# Mutating a minibinder against cob(I)yrinic acid a,c-diamide adenosyltransferase

The starting design was a helical minibinder of 70 residues, seated against several helices and a loop of its target, cob(I)yrinic acid a,c-diamide adenosyltransferase from Thermoprotei. Nothing was measured at the bench; all structures and effects on binding were computed.

Target sequence: MKREHRGDDGFTDIARGRYPKDSPVVELVGELDELVAVLGLVRAVVERDNVLRDLGLELRKHQQLLMRIAGYVALGGEMSSVKPPIDDELVRSVEEEVECIWSRLKPMRKFLVPKGPLEAALMNYARTVCRRVERRAVKLFRDGYIAPPVYKYLNRLSDLLFVYTRYIHHLAGSGEEYLE

Starting binder sequence: GKEEYNKVREALLKSEAYKEMKEKGLHSVYVDAYLDNNGDIEKTAKDLMKSFPKMTEEQAKKIVEEIKAN

This is the structural model for those sequences.
């Protein structure tokens, strides 16, 4: 049950209590919130399809991780006693999943043009939001506020969302479109 | 189709060899490999080992055999 002023802004409210609204911390927490929301949209469409629904289970895991990252960032990151929620082993597991799925995909001949089905288009949109989150995190990472595995995870997550986009085309048999 | 996909997926989830694996990956990779190779044990096992380099031939064959047995 949501309260109008508190339930909607969880970690954002915590960050606002510690930092100016325009600080890199508040901006990153807000962008993580957006990514989690966009992943929710992707889940809404992939979970309706019996073939694609397992991707929804994976996205749920990443939503959990991203929310833990938002909390870590909001509470002070490496400047606090809060442990980073991502370690090197988790980053390696994401890298391995990227390679695993890549092994099921045909080589790319050229750059891809984003298109449907809706599930692939939304997954690719989530990828672009994830890339923006990574760009927002750069300064905080360089300043030592964000632990290296947390930053690396954000980078690898965008790779994962890209291969998930291509894998949806593969599973759906919908084909891919190339830049001509 | 989707019905065949779901049958193979359910058979995979019952596999003890699959359940024993530390890192499973996406179910759809296994189902995809199985259907792409028409359930051939040797071909499917080799296909899975490409997707999962840490998987041994023995593990891969056991999983495929258990999918086939249902």
């Amino acid at each position: 049950m949501k309260r109008e002023h508190r339930g909607d802004d969880g970690f954002t409210d915590i960050a606002r209590g510690r930092y100016p609204k325009d600080s890199p911390v508040v901006e990153l927490v807000g962008e993580l919130d957006e990514l989690v929301a966009v992943l929710g949209l992707v889940r809404a469409v992939v979970e309706r399809d019996n073939v694609l629904r397992d991707l929804g289970l994976e996205l749920r895991k990443h939503q959990q991780l991203l929310m833990r990252i938002a909390g870590y960032v909001a509470l002070g990151g490496e400047m606090s006693s809060v442990k980073p929620p991502i370690d090197d082993e988790l980053v390696r597991s994401v890298e391995e999943e990227v390679e695993c799925i890549w092994s099921r995909l045909k080589p790319m001949r050229k750059f891809l043009v984003p298109k449907g089905p809706l599930e692939a288009a939304l997954m690719n949109y989530a990828r672009t939001v994830c890339r923006r989150v990574e760009r927002r995190a750069v300064k905080l990472f360089r300043d030592g506020y964000i632990a290296p595995p947390v930053y690396k995870y954000l980078n690898r997550l965008s790779d994962l969302l890209f291969v998930y986009t291509r894998y949806i085309h593969h599973l759906a048999g919908s084909g891919e479109e190339y830049l001509e | 189709g989707k019905e065949e996909y779901n049958k193979v997926r359910e058979a995979l989830l019952k596999s003890e060899a699959y359940k024993e694996m530390k890192e499973k990956g996406l179910h759809s990779v296994y189902v995809d490999a199985y259907l792409d190779n028409n359930g051939d044990i040797e071909k499917t096992a080799k296909d899975l080992m490409k997707s999962f380099p840490k998987m041994t031939e023995e593990q891969a064959k056991k999983i495929v055999e258990e999918i086939k047995a249902n």

Binder Leu26, in a loop, lay against target Asp54, Leu55, Glu58, Ile101 and Tyr167. In binder helix 3, Ser28 and Val29 hydrogen-bonded to that same tyrosine, while binder Asp32, Asp36 and Asp47 formed salt bridges with target Arg104. Binder Val29 and Phe52 touched target Cys100. From helix 1, binder Lys2, Tyr5 and Arg9 reached target Asp49, Val51 and Asp54, respectively.

## Step 1: p.Lys2Arg

Once p.Lys2Arg was introduced, the binder was predicted to hold the target far more loosely. In helix 1, the lysine had paired with target Asp49 and rested against target Val51. Arginine preserved the charge, but the variant could not be placed reliably, so no new contacts were available to explain the loss. The starting design remained the running best.

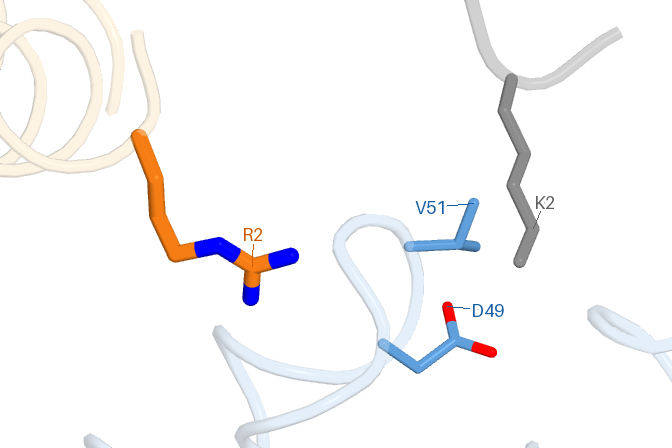
The p.Lys2Arg variant overlaid on the earlier pose, with the old side chain gray, the new one orange, and target Asp49 and Val51 blue. Throughout, dashed lines are the polar contacts of just the one model drawn; the text follows the consensus of the predictions, so the two can differ.

## Step 2: p.Ala69Ser

For p.Ala69Ser, predicted binding was greatly weakened relative to the running best. This alanine in helix 5 had no consistent contact with the target, and the serine variant had no dependable placement. The contacts did not explain the result, although such sensitivity suggested a fragile starting pose. The mutation was discarded.

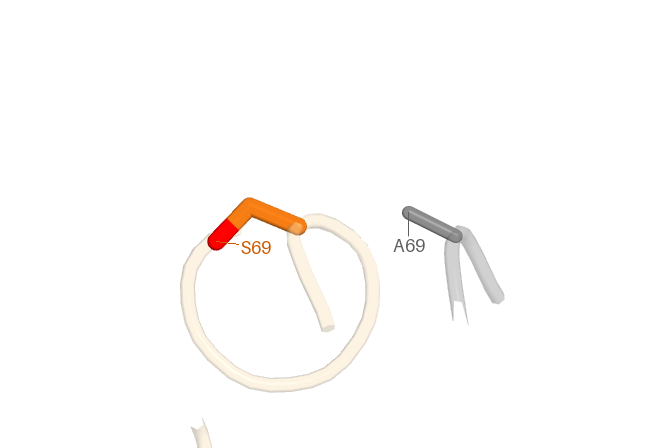
The p.Ala69Ser variant overlaid on the earlier pose, with no target residue near enough to draw.

## Step 3: p.Leu26Ala, p.Ser28Thr and p.Ser51Ala

The prediction for p.Leu26Ala, p.Ser28Thr and p.Ser51Ala together was a large loss of binding. They shortened the loop leucine, added a methyl group beside target Tyr167, and removed the helix 4 hydroxyl that had bonded to target Ser103. The resulting pose was uncertain, and no single mutation could be blamed. None was kept.

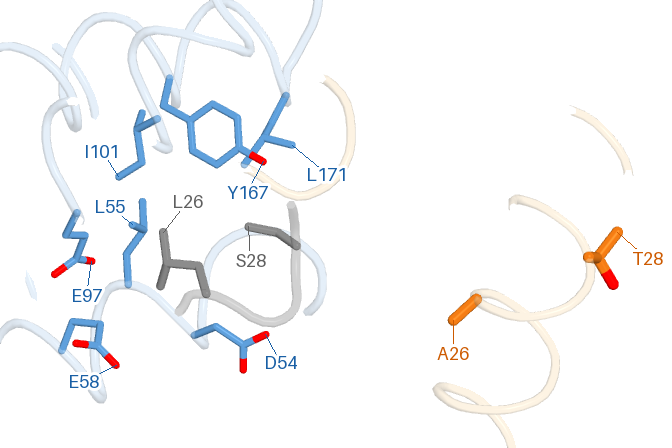
The p.Leu26Ala and p.Ser28Thr mutations overlaid on the earlier pose, near target Leu55, Ile101, Tyr167 and Leu171.

## Step 4: p.Leu26Ile

The mutation p.Leu26Ile sharply weakened predicted affinity and was dropped. Leucine had fitted among target residues including Leu55, Ile101 and Tyr167, whereas the variant found no convincing position. Isoleucine is similarly hydrophobic but branches closer to the backbone, so shape may have mattered here.

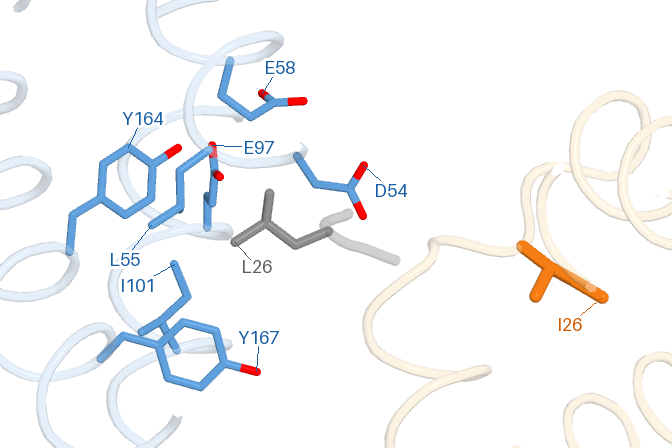
The p.Leu26Ile variant overlaid on the earlier pose, beside target Asp54, Leu55, Glu58, Ile101 and Tyr167.

## Step 5: p.Asp36Ser

Next came p.Asp36Ser, and the result was a tighter predicted binder than the running best. The helix 3 aspartate had formed a salt bridge with target Arg104, which serine only grazed. Binder Asp32 gained packing against target Leu171, while binder Lys2, Leu26 and Ser28 lost theirs against target Val51, Ile101 and Leu171, respectively. With binder Asp32 and Asp47 already engaging the arginine, removing a carboxylate may have eased crowding of negative charge. This variant became the running best.

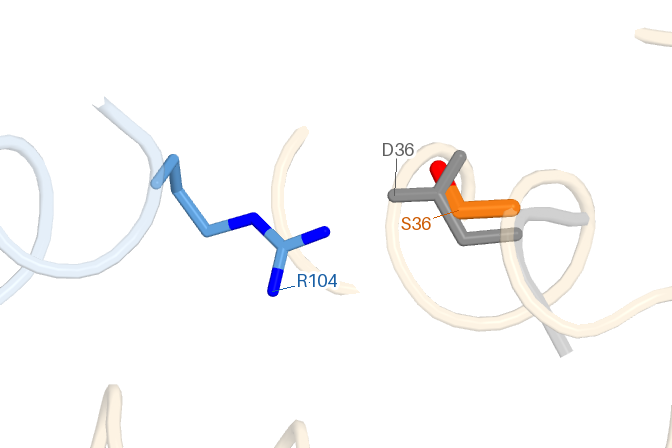
The p.Asp36Ser mutation beside target Arg104.

## Step 6: p.Tyr5Phe

Following p.Tyr5Phe, the complex was predicted to be more stable. Both rings packed from helix 1 against target Val51, a nonpolar partner suited to either, so the contacts did not reveal why losing the hydroxyl helped. Binder Phe5 was carried forward with Ser36.

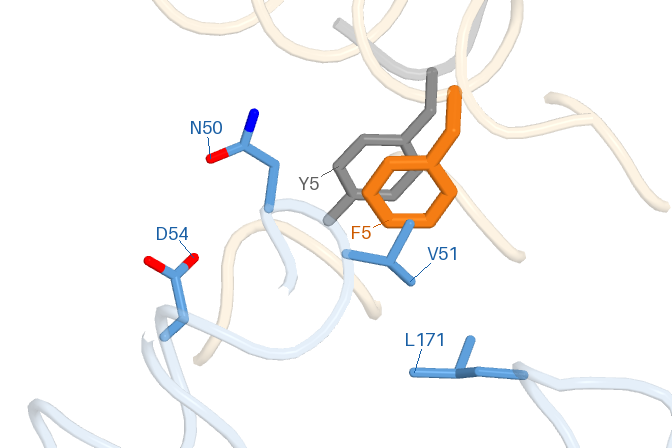
The p.Tyr5Phe mutation with target Asn50, Val51, Asp54 and Leu171.

## Step 7: p.Lys2Arg

With p.Lys2Arg placed in this newer background, the binder was expected to bind about as before. Arginine retained the salt bridge to target Asp49 but lacked the packing on target Val51 that lysine had by then recovered. The contrast with step 1 suggested that the mutation's effect depended on the rest of the design. Lysine stayed.

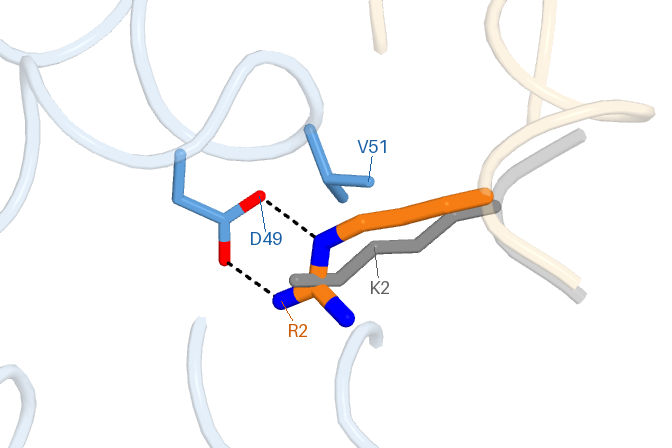
The p.Lys2Arg mutation facing target Asp49 and Val51.

## Step 8: p.Lys2Arg, p.Phe5Tyr and p.His27Ile

For p.Lys2Arg, p.Phe5Tyr and p.His27Ile combined, computed binding was essentially unchanged. Binder positions 2 and 5 kept their contacts, while position 27, in helix 3, exchanged a backbone hydrogen bond to target Asp54 for packing against it. Binder Arg9 regained a salt bridge to that aspartate, and binder Asn6 and Val29 settled against target Asn50 and Arg104, respectively. The added contacts brought no net advantage, and the running best stood.

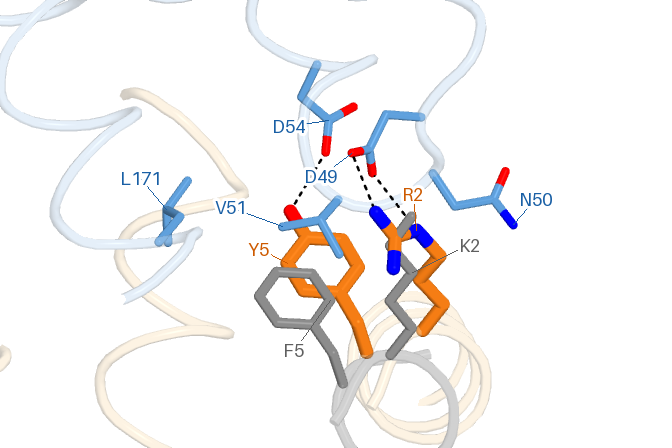
The p.Phe5Tyr and p.Lys2Arg mutations near target Asp49, Asn50, Val51 and Asp54.

## Step 9: p.Asn6Ala

The prediction for p.Asn6Ala was little or no change in binding. The helix 1 asparagine had only brushed target Asn50, and alanine made no lasting contact, so there was probably little to lose. Binder Val29 gained packing against target Arg104, but the mutation was not retained.

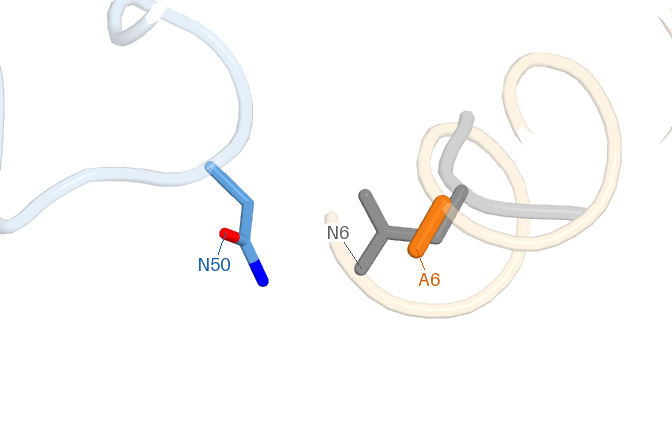
The p.Asn6Ala mutation next to target Asn50.

## Step 10: p.Val29Arg

Introducing p.Val29Arg severely weakened modelled affinity. The helix 3 valine had packed against target Cys100 while its backbone bonded to target Tyr167, and no trustworthy pose emerged with arginine. A long, positive side chain was plausibly too bulky for this site and unwelcome near target Arg104. Valine was kept.

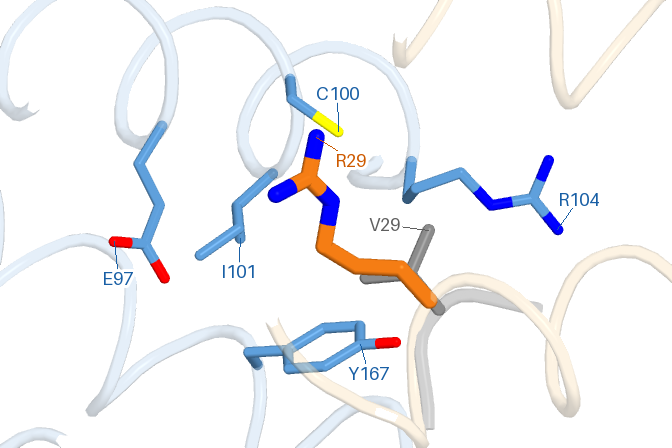
The p.Val29Arg variant overlaid on the earlier pose, among target Cys100, Ile101, Arg104 and Tyr167.

## Step 11: p.Asn6Ala, p.Leu26Lys and p.Phe52Leu

This step evaluated p.Asn6Ala, p.Leu26Lys and p.Phe52Leu, which gave a looser predicted binder than the running best. Binder Lys26 formed salt bridges with target Glu58 and Glu97 and lay along target Leu55, Ile101 and Tyr164, but lost leucine's packing against target Asp54 and Tyr167. Binder Leu52, in a loop, still touched target Cys100, binder Ala6 made no regular contact, and binder Ser51 gained a hydrogen bond to target Arg104.

The new ion pairs may not have repaid the cost of partly burying a charge, although the mutations' effects could not be separated. All were discarded.

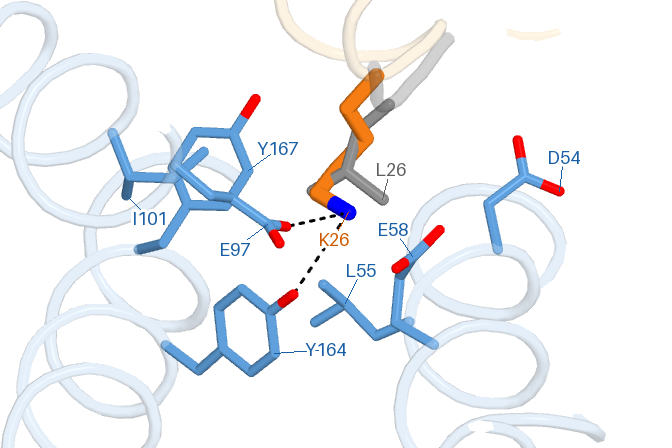
The p.Leu26Lys mutation among target Leu55, Glu58, Glu97, Ile101, Tyr164 and Tyr167.

## Step 12: p.Phe5Leu

After p.Phe5Leu, the computed complex was less stable. Leucine still met target Val51, and binder Ser51 gained a hydrogen bond to target Arg104, so the contacts alone did not account for the decline. A broad aromatic ring may have covered the valine better than a smaller aliphatic group. Phenylalanine remained.

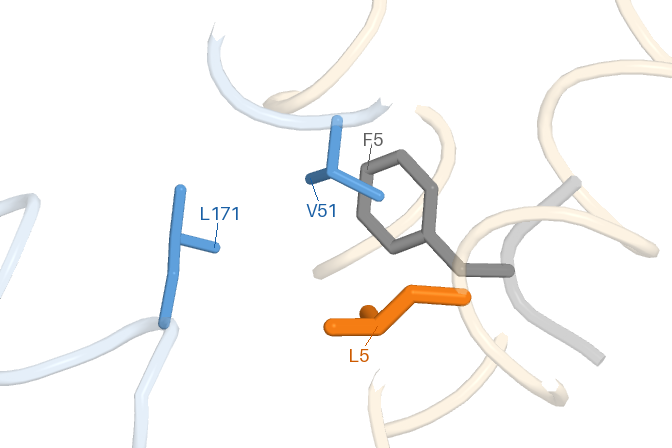
The p.Phe5Leu mutation with target Val51 and Leu171.

## Step 13: p.Asp32Asn

Once it carried p.Asp32Asn, the binder was predicted to bind far more loosely. The helix 3 aspartate had formed a salt bridge with target Arg104, hydrogen-bonded to target His170, and packed against that histidine and target Leu171. Asparagine hydrogen-bonded to the arginine and histidine and still touched the leucine, but the salt bridge and histidine packing disappeared, and the binder shifted. Because the side chains are nearly equal in size, the missing charge was the likely cause. Aspartate was retained.

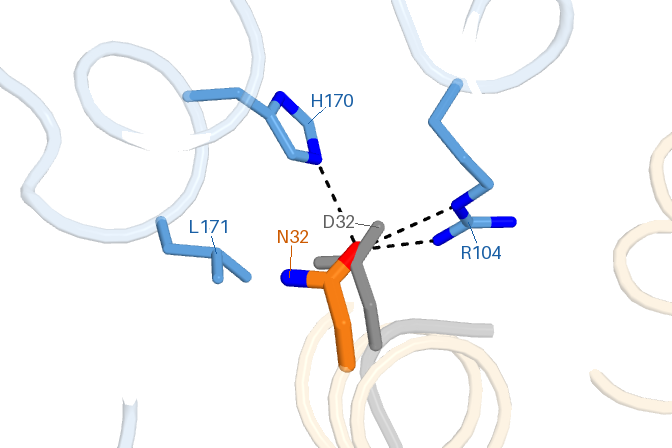
The p.Asp32Asn mutation beside target Arg104, His170 and Leu171.

## Step 14: p.Phe5Tyr, p.Arg9Lys and p.Ser51Ala

For p.Phe5Tyr, p.Arg9Lys and p.Ser51Ala together, predicted binding improved on the running best. Binder Tyr5 preserved the packing against target Val51. Binder Lys9 hydrogen-bonded to target Asn50, which arginine had scarcely reached, and binder Asn6 bonded to it too. In helix 4, binder Ala51 gave up the hydrogen bond to target Ser103, only skimming that residue and target Cys100.

Elsewhere, binder Val29 and Lys50 gained packing against target Arg104 and Ser103, respectively, while binder Lys54 lost its salt bridge with target Glu96. Better anchoring of helix 1 may have outweighed the losses, but no mutation could be credited alone. The whole set entered the running best.

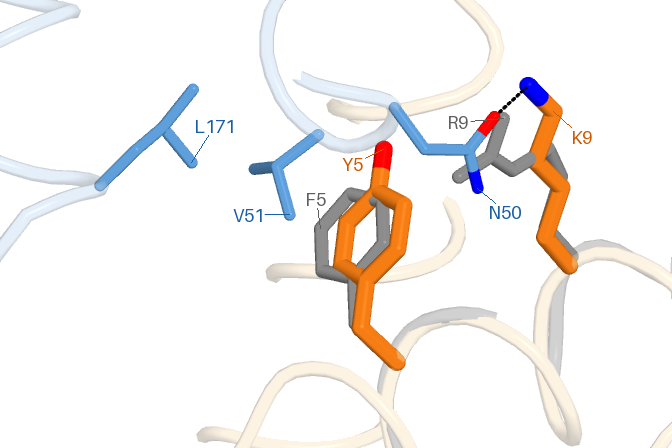
The p.Phe5Tyr and p.Arg9Lys mutations near target Asn50, Val51 and Leu171.

## Step 15: p.Phe52Ser

The prediction for p.Phe52Ser was a large loss of binding. The loop phenylalanine had covered target Cys100, whereas serine made no persistent contact. A small polar group presumably could not replace the ring's nonpolar surface, and the mutation was rejected.

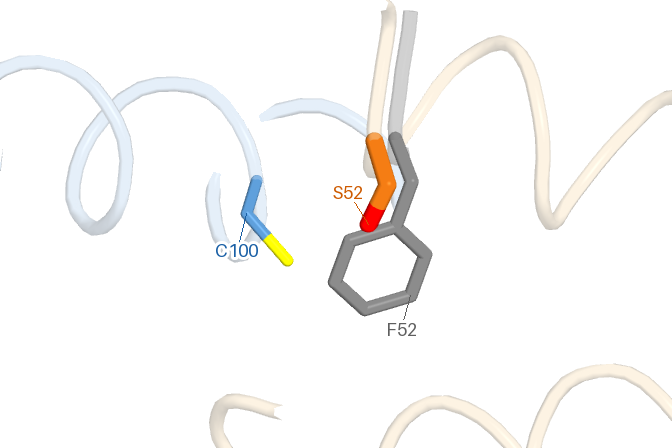
The p.Phe52Ser mutation opposite target Cys100.

## Step 16: p.Leu26Ile

Applied to the current running best, p.Leu26Ile greatly reduced expected affinity. Leucine had lain against target Asp54, Leu55, Glu58 and Tyr167, and the isoleucine variant again could not be positioned with confidence. The same result in a stronger predicted binder supported a requirement for leucine's shape. The running best was unchanged.

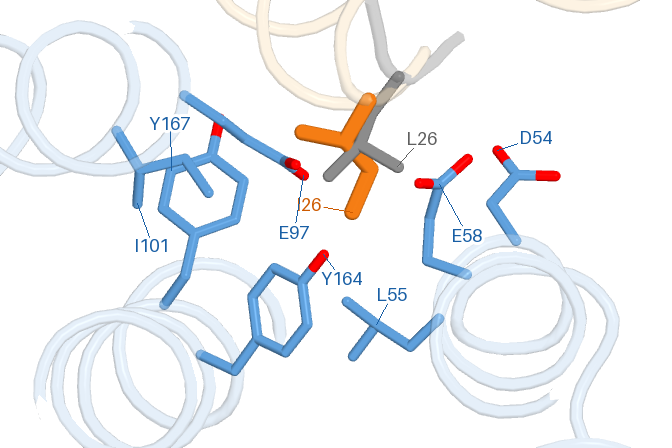
The p.Leu26Ile variant overlaid on the earlier pose, near target Asp54, Leu55, Glu58 and Tyr167.

## Step 17: p.Leu26Lys

Here p.Leu26Lys was evaluated alone, and it gave a looser predicted binder than the running best. Lysine lost leucine's contacts and merely leaned on target Glu97. Binder Lys2 also lost its salt bridge to target Asp49, and binder Lys9 its hydrogen bond to target Asn50. Despite the surrounding acids, this site appeared to prefer nonpolar packing to a complementary charge. Leucine stayed.

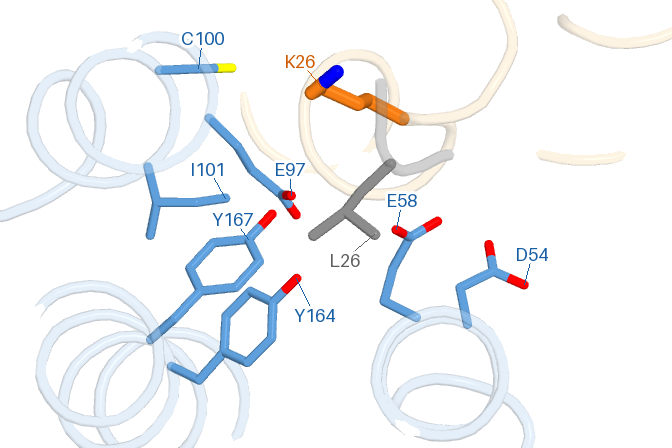
The p.Leu26Lys mutation with target Asp54, Glu58, Glu97 and Tyr167.

## The resulting design

The overall best was the design from step 14, predicted to bind far better than the start. It carried p.Arg9Lys, p.Asp36Ser and p.Ser51Ala, with binder position 5 back at tyrosine.

Final binder sequence: GKEEYNKVKEALLKSEAYKEMKEKGLHSVYVDAYLSNNGDIEKTAKDLMKAFPKMTEEQAKKIVEEIKAN

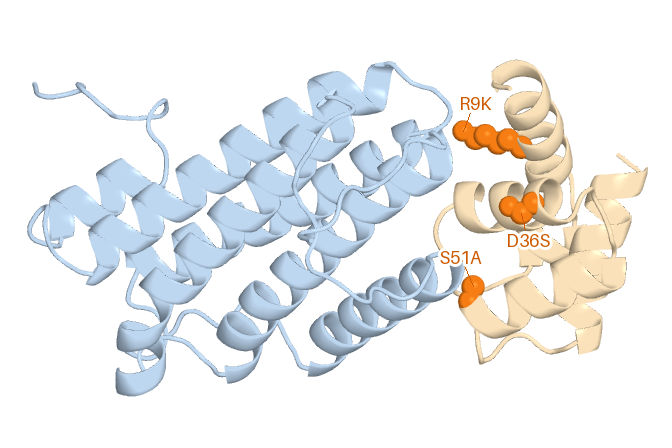
The whole final complex, with the target pale blue, the binder pale orange, and side chains that differ from the start as orange spheres.

## What this target wants from a binder

The predictions favored a closely fitted nonpolar center: binder Leu26 against target Leu55 and Tyr167, with a compact Val29 and a large, hydrophobic Phe52 from the binder meeting target Cys100. Backbone hydrogen bonds from binder residues 27 to 29 to target Asp54 and Tyr167 accompanied this packing. Beside target Arg104, they favored a negative charge at binder position 32 but neutral serine at 36. Binder Asp47 also paired with that arginine, though it was never varied.

Along the target loop, the predictions favored an aromatic ring at binder position 5, over target Val51. Binder Lys2 paired with target Asp49, and arginine was tolerated there only in a later background. Binder Lys9 and Ala51 were favored as part of a combination.

The binder changes to avoid, on these predictions, were isoleucine or lysine at 26, arginine at 29, asparagine at 32, serine at 52 and leucine at 5. Preserving shape and the well-placed charge appeared to matter more than adding salt bridges.